Interviewer: The target is an MmcQ/YjbR family DNA-binding protein from Erysipelothrix: MKPEKIKQVCLQNKGTVYDFKEEWNAERALVGGKMYLMMGTNKEGDPIVTVKAEPSEGARYREMYPGIITEGYYMNKVHWISIRMDKEVDETLIETLINESYELIFKSLTKKMQTEIK

The starting nanobody, numbered sequentially along its chain, is: QVQLVESGGGSVQAGGSLRLSCAASGVTSGIIAMGWFRQAPGKQREFVAAITVSLGATYYADSVKGRFTITRDNAKNTMYLQMDSLKPEDTAVYYCNALGRLSRYSPGFYWGQGTQVTVSS

Modelled complex:
Amino acid sequence: MKPEKIKQVCLQNKGTVYDFKEEWNAERALVGGKMYLMMGTNKEGDPIVTVKAEPSEGARYREMYPGIITEGYYMNKVHWISIRMDKEVDETLIETLINESYELIFKSLTKKMQTEIK
Amino acid sequence: QVQLVESGGGSVQAGGSLRLSCAASGVTSGIIAMGWFRQAPGKQREFVAAITVSLGATYYADSVKGRFTITRDNAKNTMYLQMDSLKPEDTAVYYCNALGRLSRYSPGFYWGQGTQVTVSS
């Protein structure tokens, strides 16, 4: 999936702010001030997208896509996964992971914030 | 709901071959990927192989790469695992697994009942 398509998928999620974090040299998608996606490179320079996942699901994704889906780079390894963007991966899977991450972060917001966004 | 039914397990001598099948039924339109996991006695369940629905991309655990081949018949919603050059360490219960999309925001994982593969020296 191309980087522009990643941004387009994120912007379809209500309340998304898409920015660039200079300190990380990475693009981000946020909802309610909390990040749900980071797009940049790992330490080896490989292009990655990092998203939040339920721990048991994240472990499963890493098992099913060895070398493609890994523990989250720069993030809590239990709750985040990184997707290699230089590998061939079904776009339907990438969209599902982005949207699940959005929902997990959105649900973590206060009820007031959830109401204001929706 | 997706139901997964494995078949093709059995006993073979080392160096032999088996072919496992996993038929998916029910609401199968949301399936993104299918795969095989295995569990040997006293060990944790481990990944064996996966195939994606849209691209047909395949992924293998290092321990089976070059010996096992995963394929899928899209028309029958059936996945196969051809296991060649079998070793005693391949002895395990083999589980079919499917990753599906339940909603825009919610994935689902489905499991079969498992089929026993036994490889004798």

Designer: Every structure and outcome here is a computer prediction, and none comes from a measurement.

Interviewer: What happens with proline in place of the binder's Arg104, in CDR3?

Designer: Arg104 hydrogen-bonds to the target's Asn13 and rests against Asn99. The predicted effect is strongly negative, so the starting design remains the baseline. The variant cannot be placed reliably on the target. Proline lacks arginine's hydrogen-bond donors and may also distort the loop.

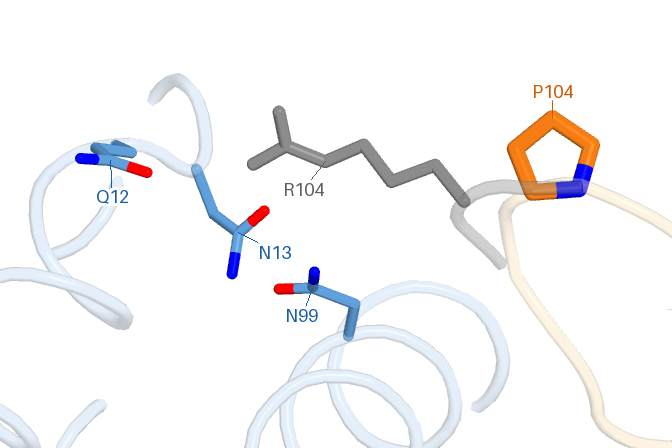
Proline (orange) in place of binder Arg104 (gray), overlaid on the earlier design's pose, with target Gln12, Asn13 and Asn99 in blue. Each close-up shows one of several predicted models, with close polar atoms joined by dashes; only those that persist from model to model count as bonds in the text.

Interviewer: And tryptophan in place of Phe109, in the same loop?

Designer: The phenylalanine lies against the target's helical residues Glu57, Arg60 and Tyr61. The predicted effect is positive, and this variant becomes the baseline. Tryptophan packs against Arg60 and Tyr61 and reaches Met64, so its larger ring probably covers the helix more fully.

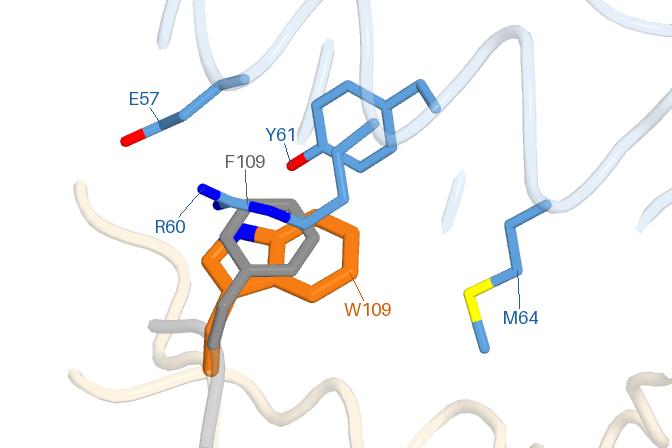
Tryptophan in place of binder Phe109, with target Glu57, Arg60, Tyr61 and Met64.

Interviewer: What about tyrosine in place of Arg101, also in CDR3?

Designer: That arginine forms a salt bridge with the target's Glu95 and hydrogen-bonds to Thr96 and the backbone of Thr92. The mutation has a negative predicted effect and is dropped. Tyrosine touches both threonines but makes none of those polar bonds, which likely explains the cost. Elsewhere, binder Trp109 gains a hydrogen bond to target Glu57, while some CDR2 and CDR3 contacts disappear.

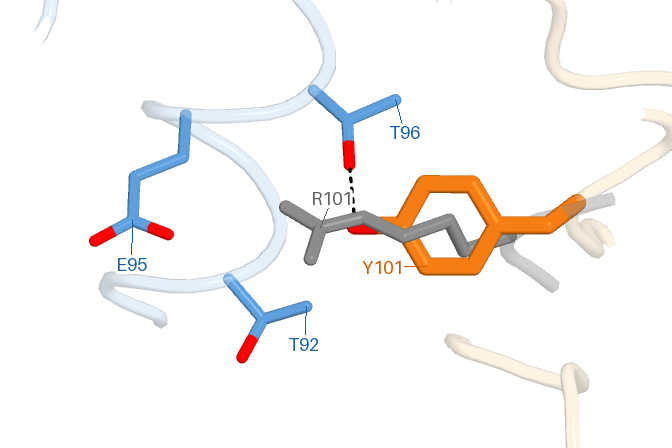
Tyrosine in place of binder Arg101, with target Thr92, Glu95 and Thr96.

Interviewer: How does leucine in place of the binder's Pro107 fare?

Designer: This CDR3 proline touches the target's Glu100. Here the predicted effect is positive, and leucine joins the baseline. It nestles among target Tyr61, Leu93, Thr96 and Leu97, while its backbone hydrogen-bonds to Glu100. Filling that largely hydrophobic patch between helices seems to outweigh losses elsewhere, including the hydrogen bond from binder Thr52 to target Asp90.

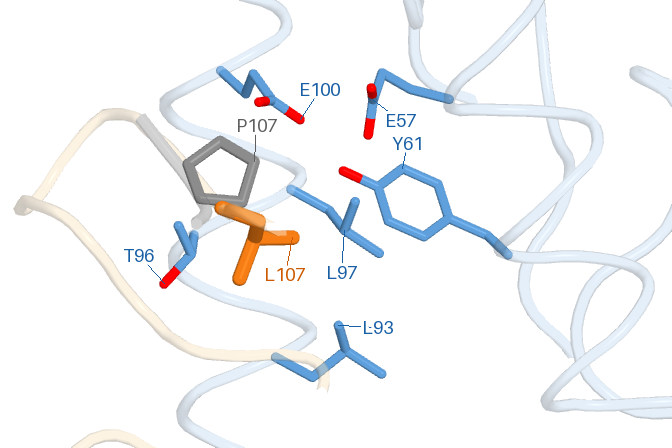
Leucine in place of binder Pro107, with target Tyr61, Leu93, Thr96, Leu97 and Glu100.

Interviewer: Suppose CDR3 has arginine in place of Tyr105.

Designer: The tyrosine lies along the target's Asn99, Tyr102 and Glu103. The effect is predicted to be negative, so tyrosine stays. Arginine makes a salt bridge with Glu103 and a hydrogen bond to target Asn13, but leaves Tyr102, and binder Arg104 loses its bond to the backbone of target Gln12. Aromatic packing may be worth more here than a charge pair.

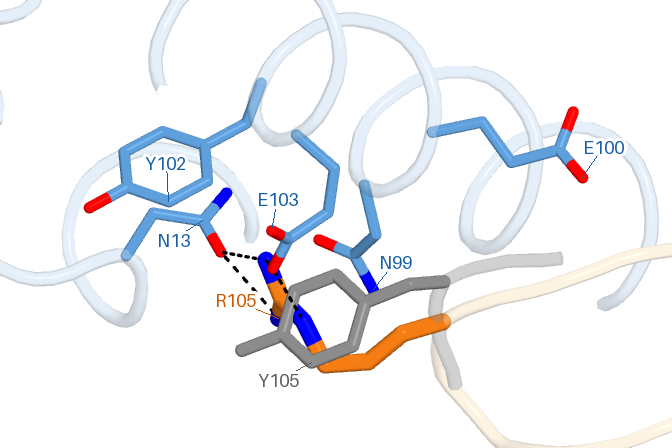
Arginine in place of binder Tyr105, with target Asn13, Asn99, Tyr102 and Glu103.

Interviewer: What does valine in place of the binder's Leu99 do?

Designer: Leu99, in CDR3, sits against the target's Tyr61. The predicted effect is large and negative, and the baseline stands. Valine contacts target Met64 instead, and binder Leu107 loses touch with target Leu93. The shorter side chain probably cannot reach Tyr61, which would loosen the hydrophobic cluster.

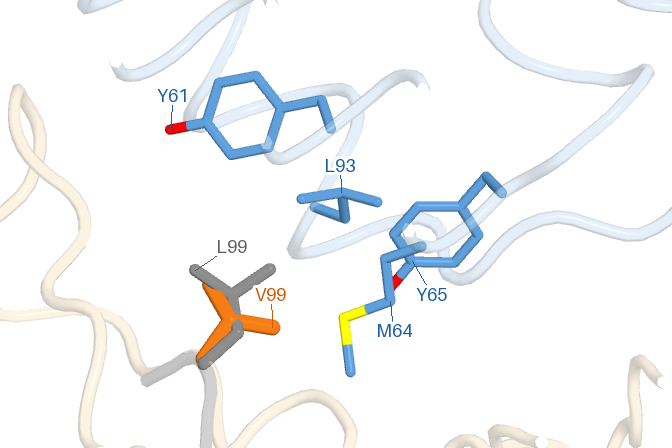
Valine in place of binder Leu99, with target Tyr61, Met64, Tyr65 and Leu93.

Interviewer: In CDR1, what about methionine in place of Ala33?

Designer: The alanine only grazes the target's Met64 and Tyr65. With a negative predicted effect, this variant is set aside. Methionine makes fuller contact with both, but binder Leu107 again separates from target Leu93. The added bulk may nudge the binder away from a better fit.

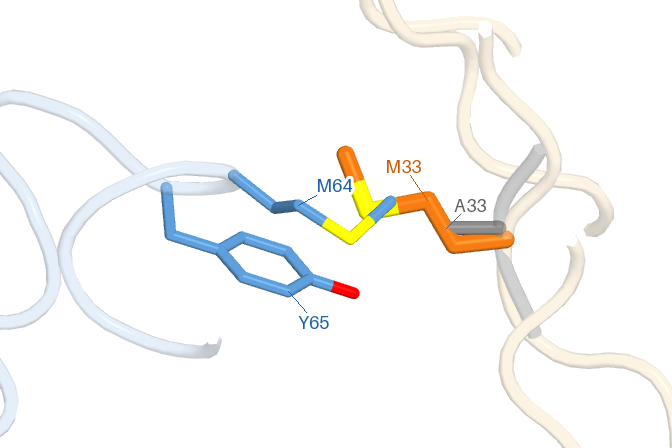
Methionine in place of binder Ala33, with target Met64 and Tyr65.

Interviewer: And glutamate in place of the binder's Leu107?

Designer: The leucine occupies the patch formed by target Tyr61, Leu93, Thr96 and Leu97. The predicted effect is sharply negative, so leucine is kept. No dependable binding arrangement emerges. Burying a charge among hydrophobic groups, close to the target's acidic Glu100, is probably costly.

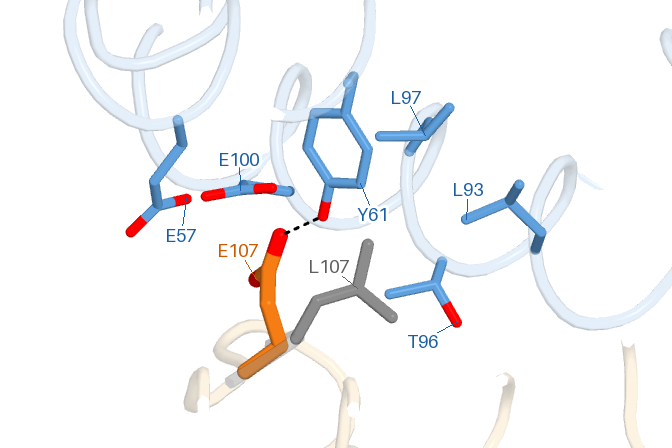
Glutamate in place of binder Leu107, with target Tyr61, Leu93, Leu97 and Glu100.

Interviewer: Moving to CDR2, what comes of lysine in place of Ser54?

Designer: The serine just brushes Asp90, in a target loop. The predicted effect is neutral, and the baseline keeps serine. Lysine leans against Asp90 without forming a salt bridge, so the opposite charge apparently adds little.

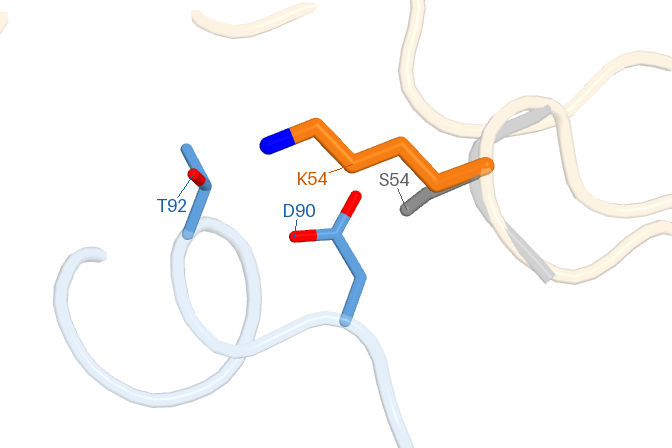
Lysine in place of binder Ser54, with target Asp90 and Thr92.

Interviewer: What about valine in place of that same Ser54?

Designer: Starting from the same faint contact with target Asp90, the prediction is essentially unchanged, and valine is not adopted. It touches Asp90 more fully, but a nonpolar group presumably gains little against a charged residue.

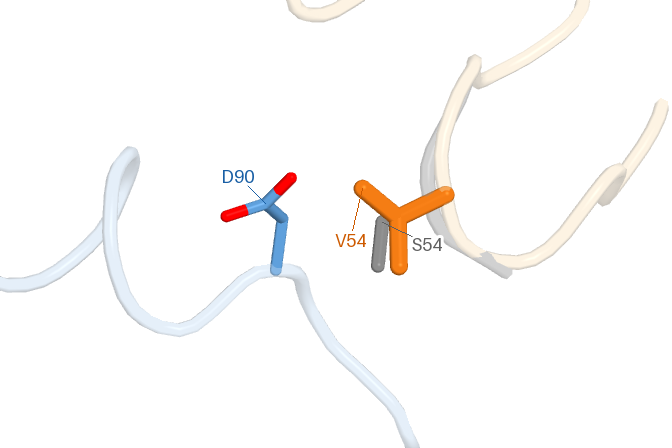
Valine in place of binder Ser54, with target Asp90.

Interviewer: How does the binder respond to glutamine in place of Trp109?

Designer: In the baseline, the tryptophan hydrogen-bonds to target Glu57 and covers Arg60, Tyr61 and Met64. A strongly negative effect is predicted, so tryptophan remains. Glutamine retains only Arg60, and binder Leu107 loses target Leu93. Taken with the phenylalanine comparison, this suggests that the helix favors a broad aromatic surface.

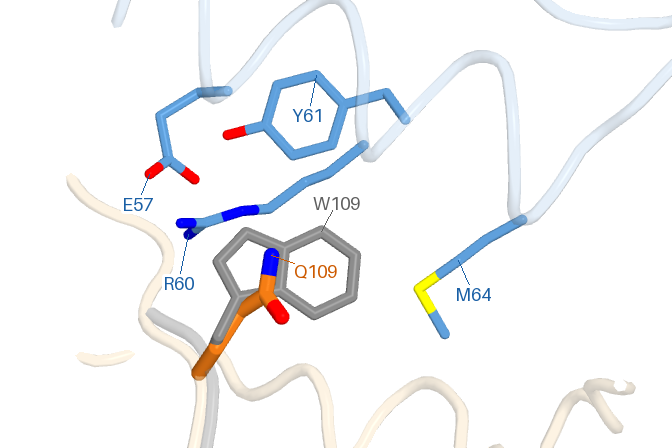
Glutamine in place of binder Trp109, with target Glu57, Arg60, Tyr61 and Met64.

Interviewer: And serine in place of the binder's Arg104?

Designer: The arginine hydrogen-bonds to target Asn13 and the backbone of Gln12, while its own backbone bonds to Asn99. The predicted effect is negative, and arginine stays. Serine keeps only the Asn99 bond, and binder Tyr105 loses target Tyr102. Serine is probably too short to reach the other partners. Its backbone is less constrained than proline's, which may explain the milder penalty.

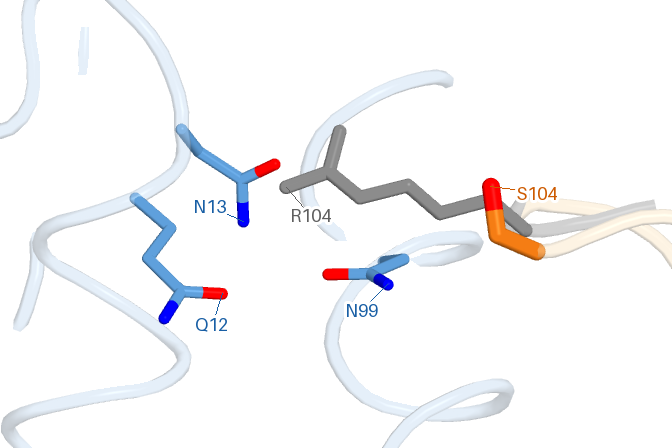
Serine in place of binder Arg104, with target Gln12, Asn13 and Asn99.

Interviewer: What follows from glycine in place of Thr52, in CDR2?

Designer: The threonine rests on the target's Tyr65. The predicted effect is positive, making this variant the baseline. Glycine has no persistent target contact itself, but binder Ile32, Phe47 and Ala57 now meet target Thr92, Pro66 and Glu88, respectively. Removing the side chain may let the surrounding surface settle closer.

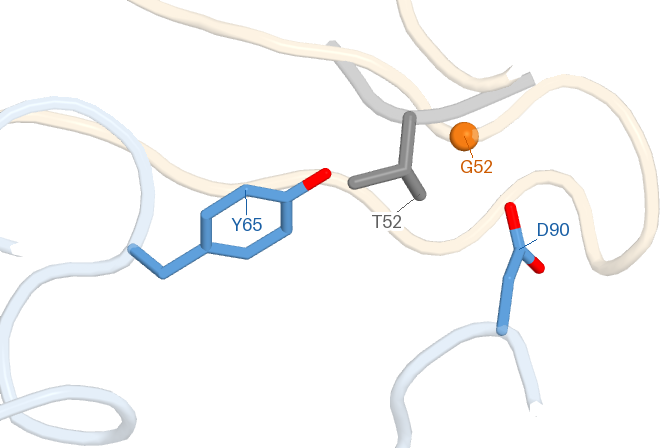
Glycine in place of binder Thr52, with target Tyr65 and Asp90.

Interviewer: On this baseline, what does arginine in place of the binder's Tyr105 do?

Designer: The tyrosine still contacts target Asn99, Tyr102 and Glu103. Once more the predicted effect is negative, and the mutation is dropped. Arginine again bonds to target Asn13 and Glu103 while giving up Tyr102, and this time binder Ala57 loses target Glu88. The repeat supports the idea that the ring matters.

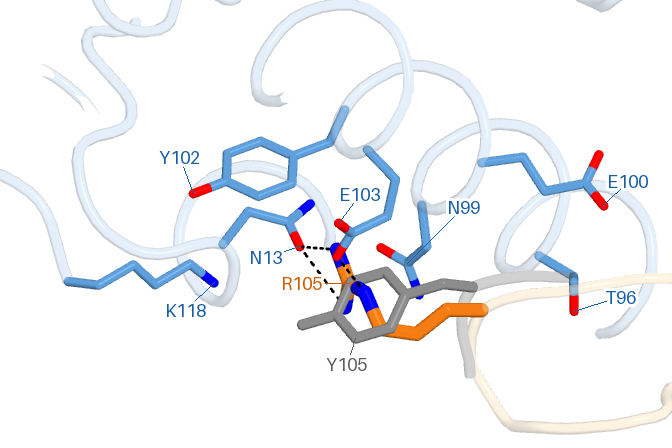
Arginine in place of binder Tyr105, with target Asn13, Asn99, Tyr102 and Glu103.

Interviewer: What about tyrosine in place of the binder's Leu99?

Designer: The leucine's partner is still target Tyr61. The predicted effect is heavily negative, leaving the baseline as it is. The modelled complex is too uncertain to read contacts from. Since valine also fares badly, I infer a snug space that suits leucine's size and shape.

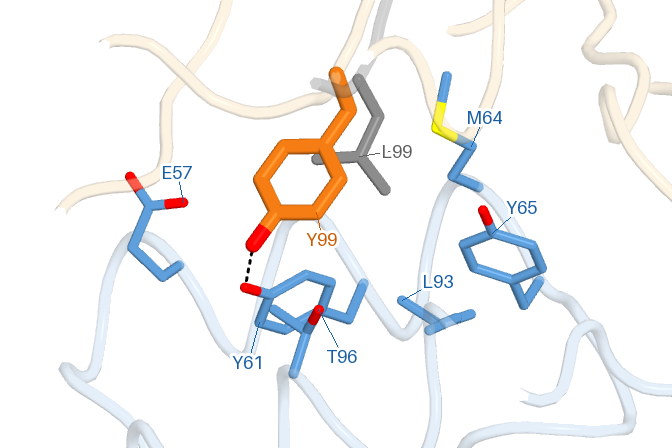
Tyrosine in place of binder Leu99, with target Tyr61, Met64, Tyr65 and Leu93.

Interviewer: And leucine in place of Val53, in CDR2?

Designer: The valine makes no lasting contact with the target. The predicted effect is negligible, so valine stays. Leucine makes none either, which is probably why the exchange matters so little.

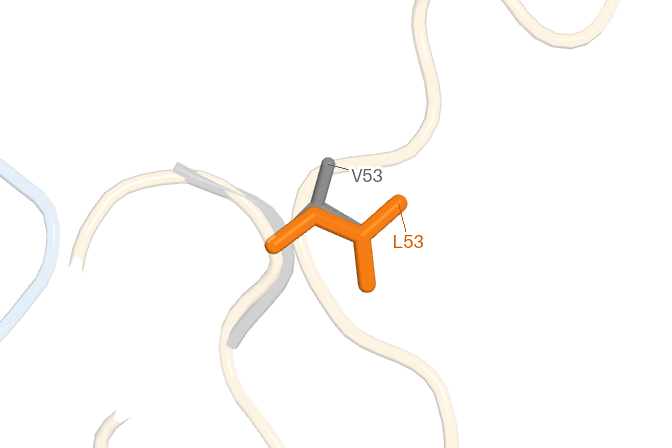
Leucine in place of binder Val53, with no target residue near enough to be drawn.

Interviewer: How does tyrosine in place of the binder's Leu107 turn out?

Designer: The leucine touches target Tyr61, Leu93, Thr96, Leu97 and Glu100, with a backbone hydrogen bond to Glu100. The predicted effect is negative by a wide margin, and leucine is retained. Tyrosine touches only Thr96 and Glu100, the backbone bond disappears, and contacts shift elsewhere. Its ring seems too bulky for the recess. Together with glutamate, this points to a need for a moderately sized nonpolar group.

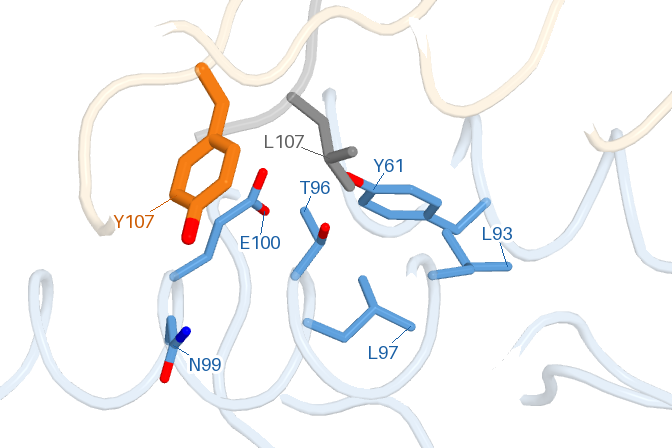
Tyrosine in place of binder Leu107, with target Tyr61, Leu93, Thr96, Leu97 and Glu100.

Interviewer: What happens with lysine in place of Ile32, in CDR1?

Designer: The isoleucine sits against the target's Asp90, Thr92 and Leu93. This mutation has a large negative predicted effect and is not carried forward. The variant has no trustworthy placement on the target. Losing nonpolar packing beside Leu93 probably costs more than any attraction to Asp90 could repay.

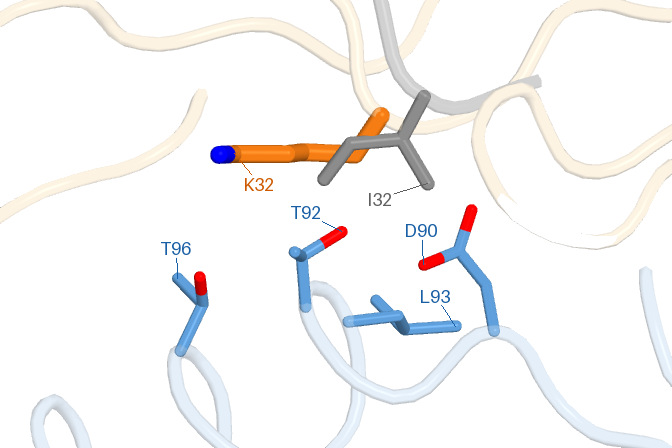
Lysine in place of binder Ile32, with target Asp90, Thr92 and Leu93.

Interviewer: And glutamate in place of the binder's Ser54?

Designer: The serine still only skims target Asp90. The predicted effect is positive, and glutamate enters the baseline. It hydrogen-bonds to the backbones of target Glu91 and Thr92 and to the Thr92 side chain, while the backbones of binder Val53 and Glu54 bond to Asp90. Exposed amide groups at the start of a helix suit a carboxylate, which may outweigh repulsion from Asp90. Neither lysine nor valine has a side chain that can accept such bonds.

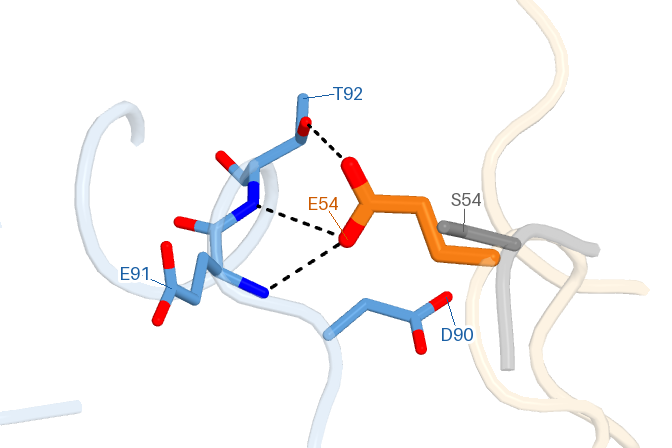
Glutamate in place of binder Ser54, with target Asp90, Glu91 and Thr92.

Interviewer: Which design comes out best overall?

Designer: The one with glycine in place of Thr52, glutamate in place of Ser54, leucine in place of Pro107 and tryptophan in place of Phe109. Relative to the start, the predicted effect is strongly positive, and the interface is modelled with confidence. Its sequence is: QVQLVESGGGSVQAGGSLRLSCAASGVTSGIIAMGWFRQAPGKQREFVAAIGVELGATYYADSVKGRFTITRDNAKNTMYLQMDSLKPEDTAVYYCNALGRLSRYSLGWYWGQGTQVTVSS

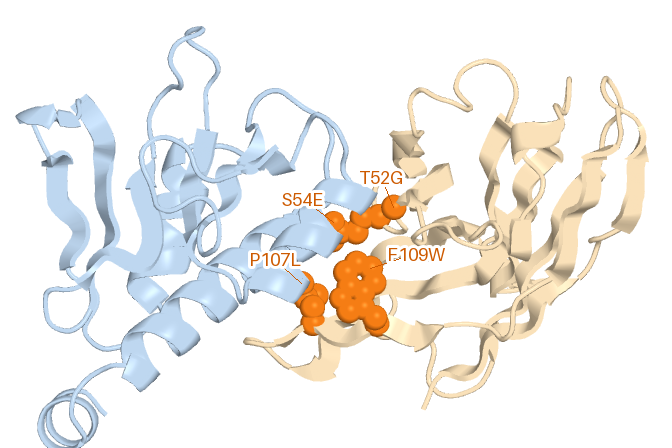
The whole final complex, with the target in pale blue, the binder in pale orange and the side chains that differ from the start as orange spheres.

Interviewer: So what does this target want from a binder?

Designer: The predictions favor a closely fitted hydrophobic center against the target's Tyr61, Met64, Leu93 and Leu97. On the binder, that means leucines at 99 and 107, a broad aromatic ring at 109 and a nonpolar side chain such as isoleucine at 32.

Around that center, they favor binder Tyr105 against target Tyr102, and long hydrogen-bond donors: binder Arg101 reaching target Thr96, and binder Arg104 reaching target Gln12 and Asn13. In CDR2, they prefer glycine at 52 and a hydrogen-bond acceptor, glutamate, at 54, facing target Glu91 and Thr92.

On the binder, they disfavor lysine at 32, extra bulk at 33, a smaller or larger side chain at 99, an acid or a bulky ring at 107, proline or serine at 104, and giving up the rings at 105 and 109. Although this face of the target is rich in acidic residues, none of the added positive charges improves predicted binding. Shape and well-placed hydrogen bonds appear to be better guides.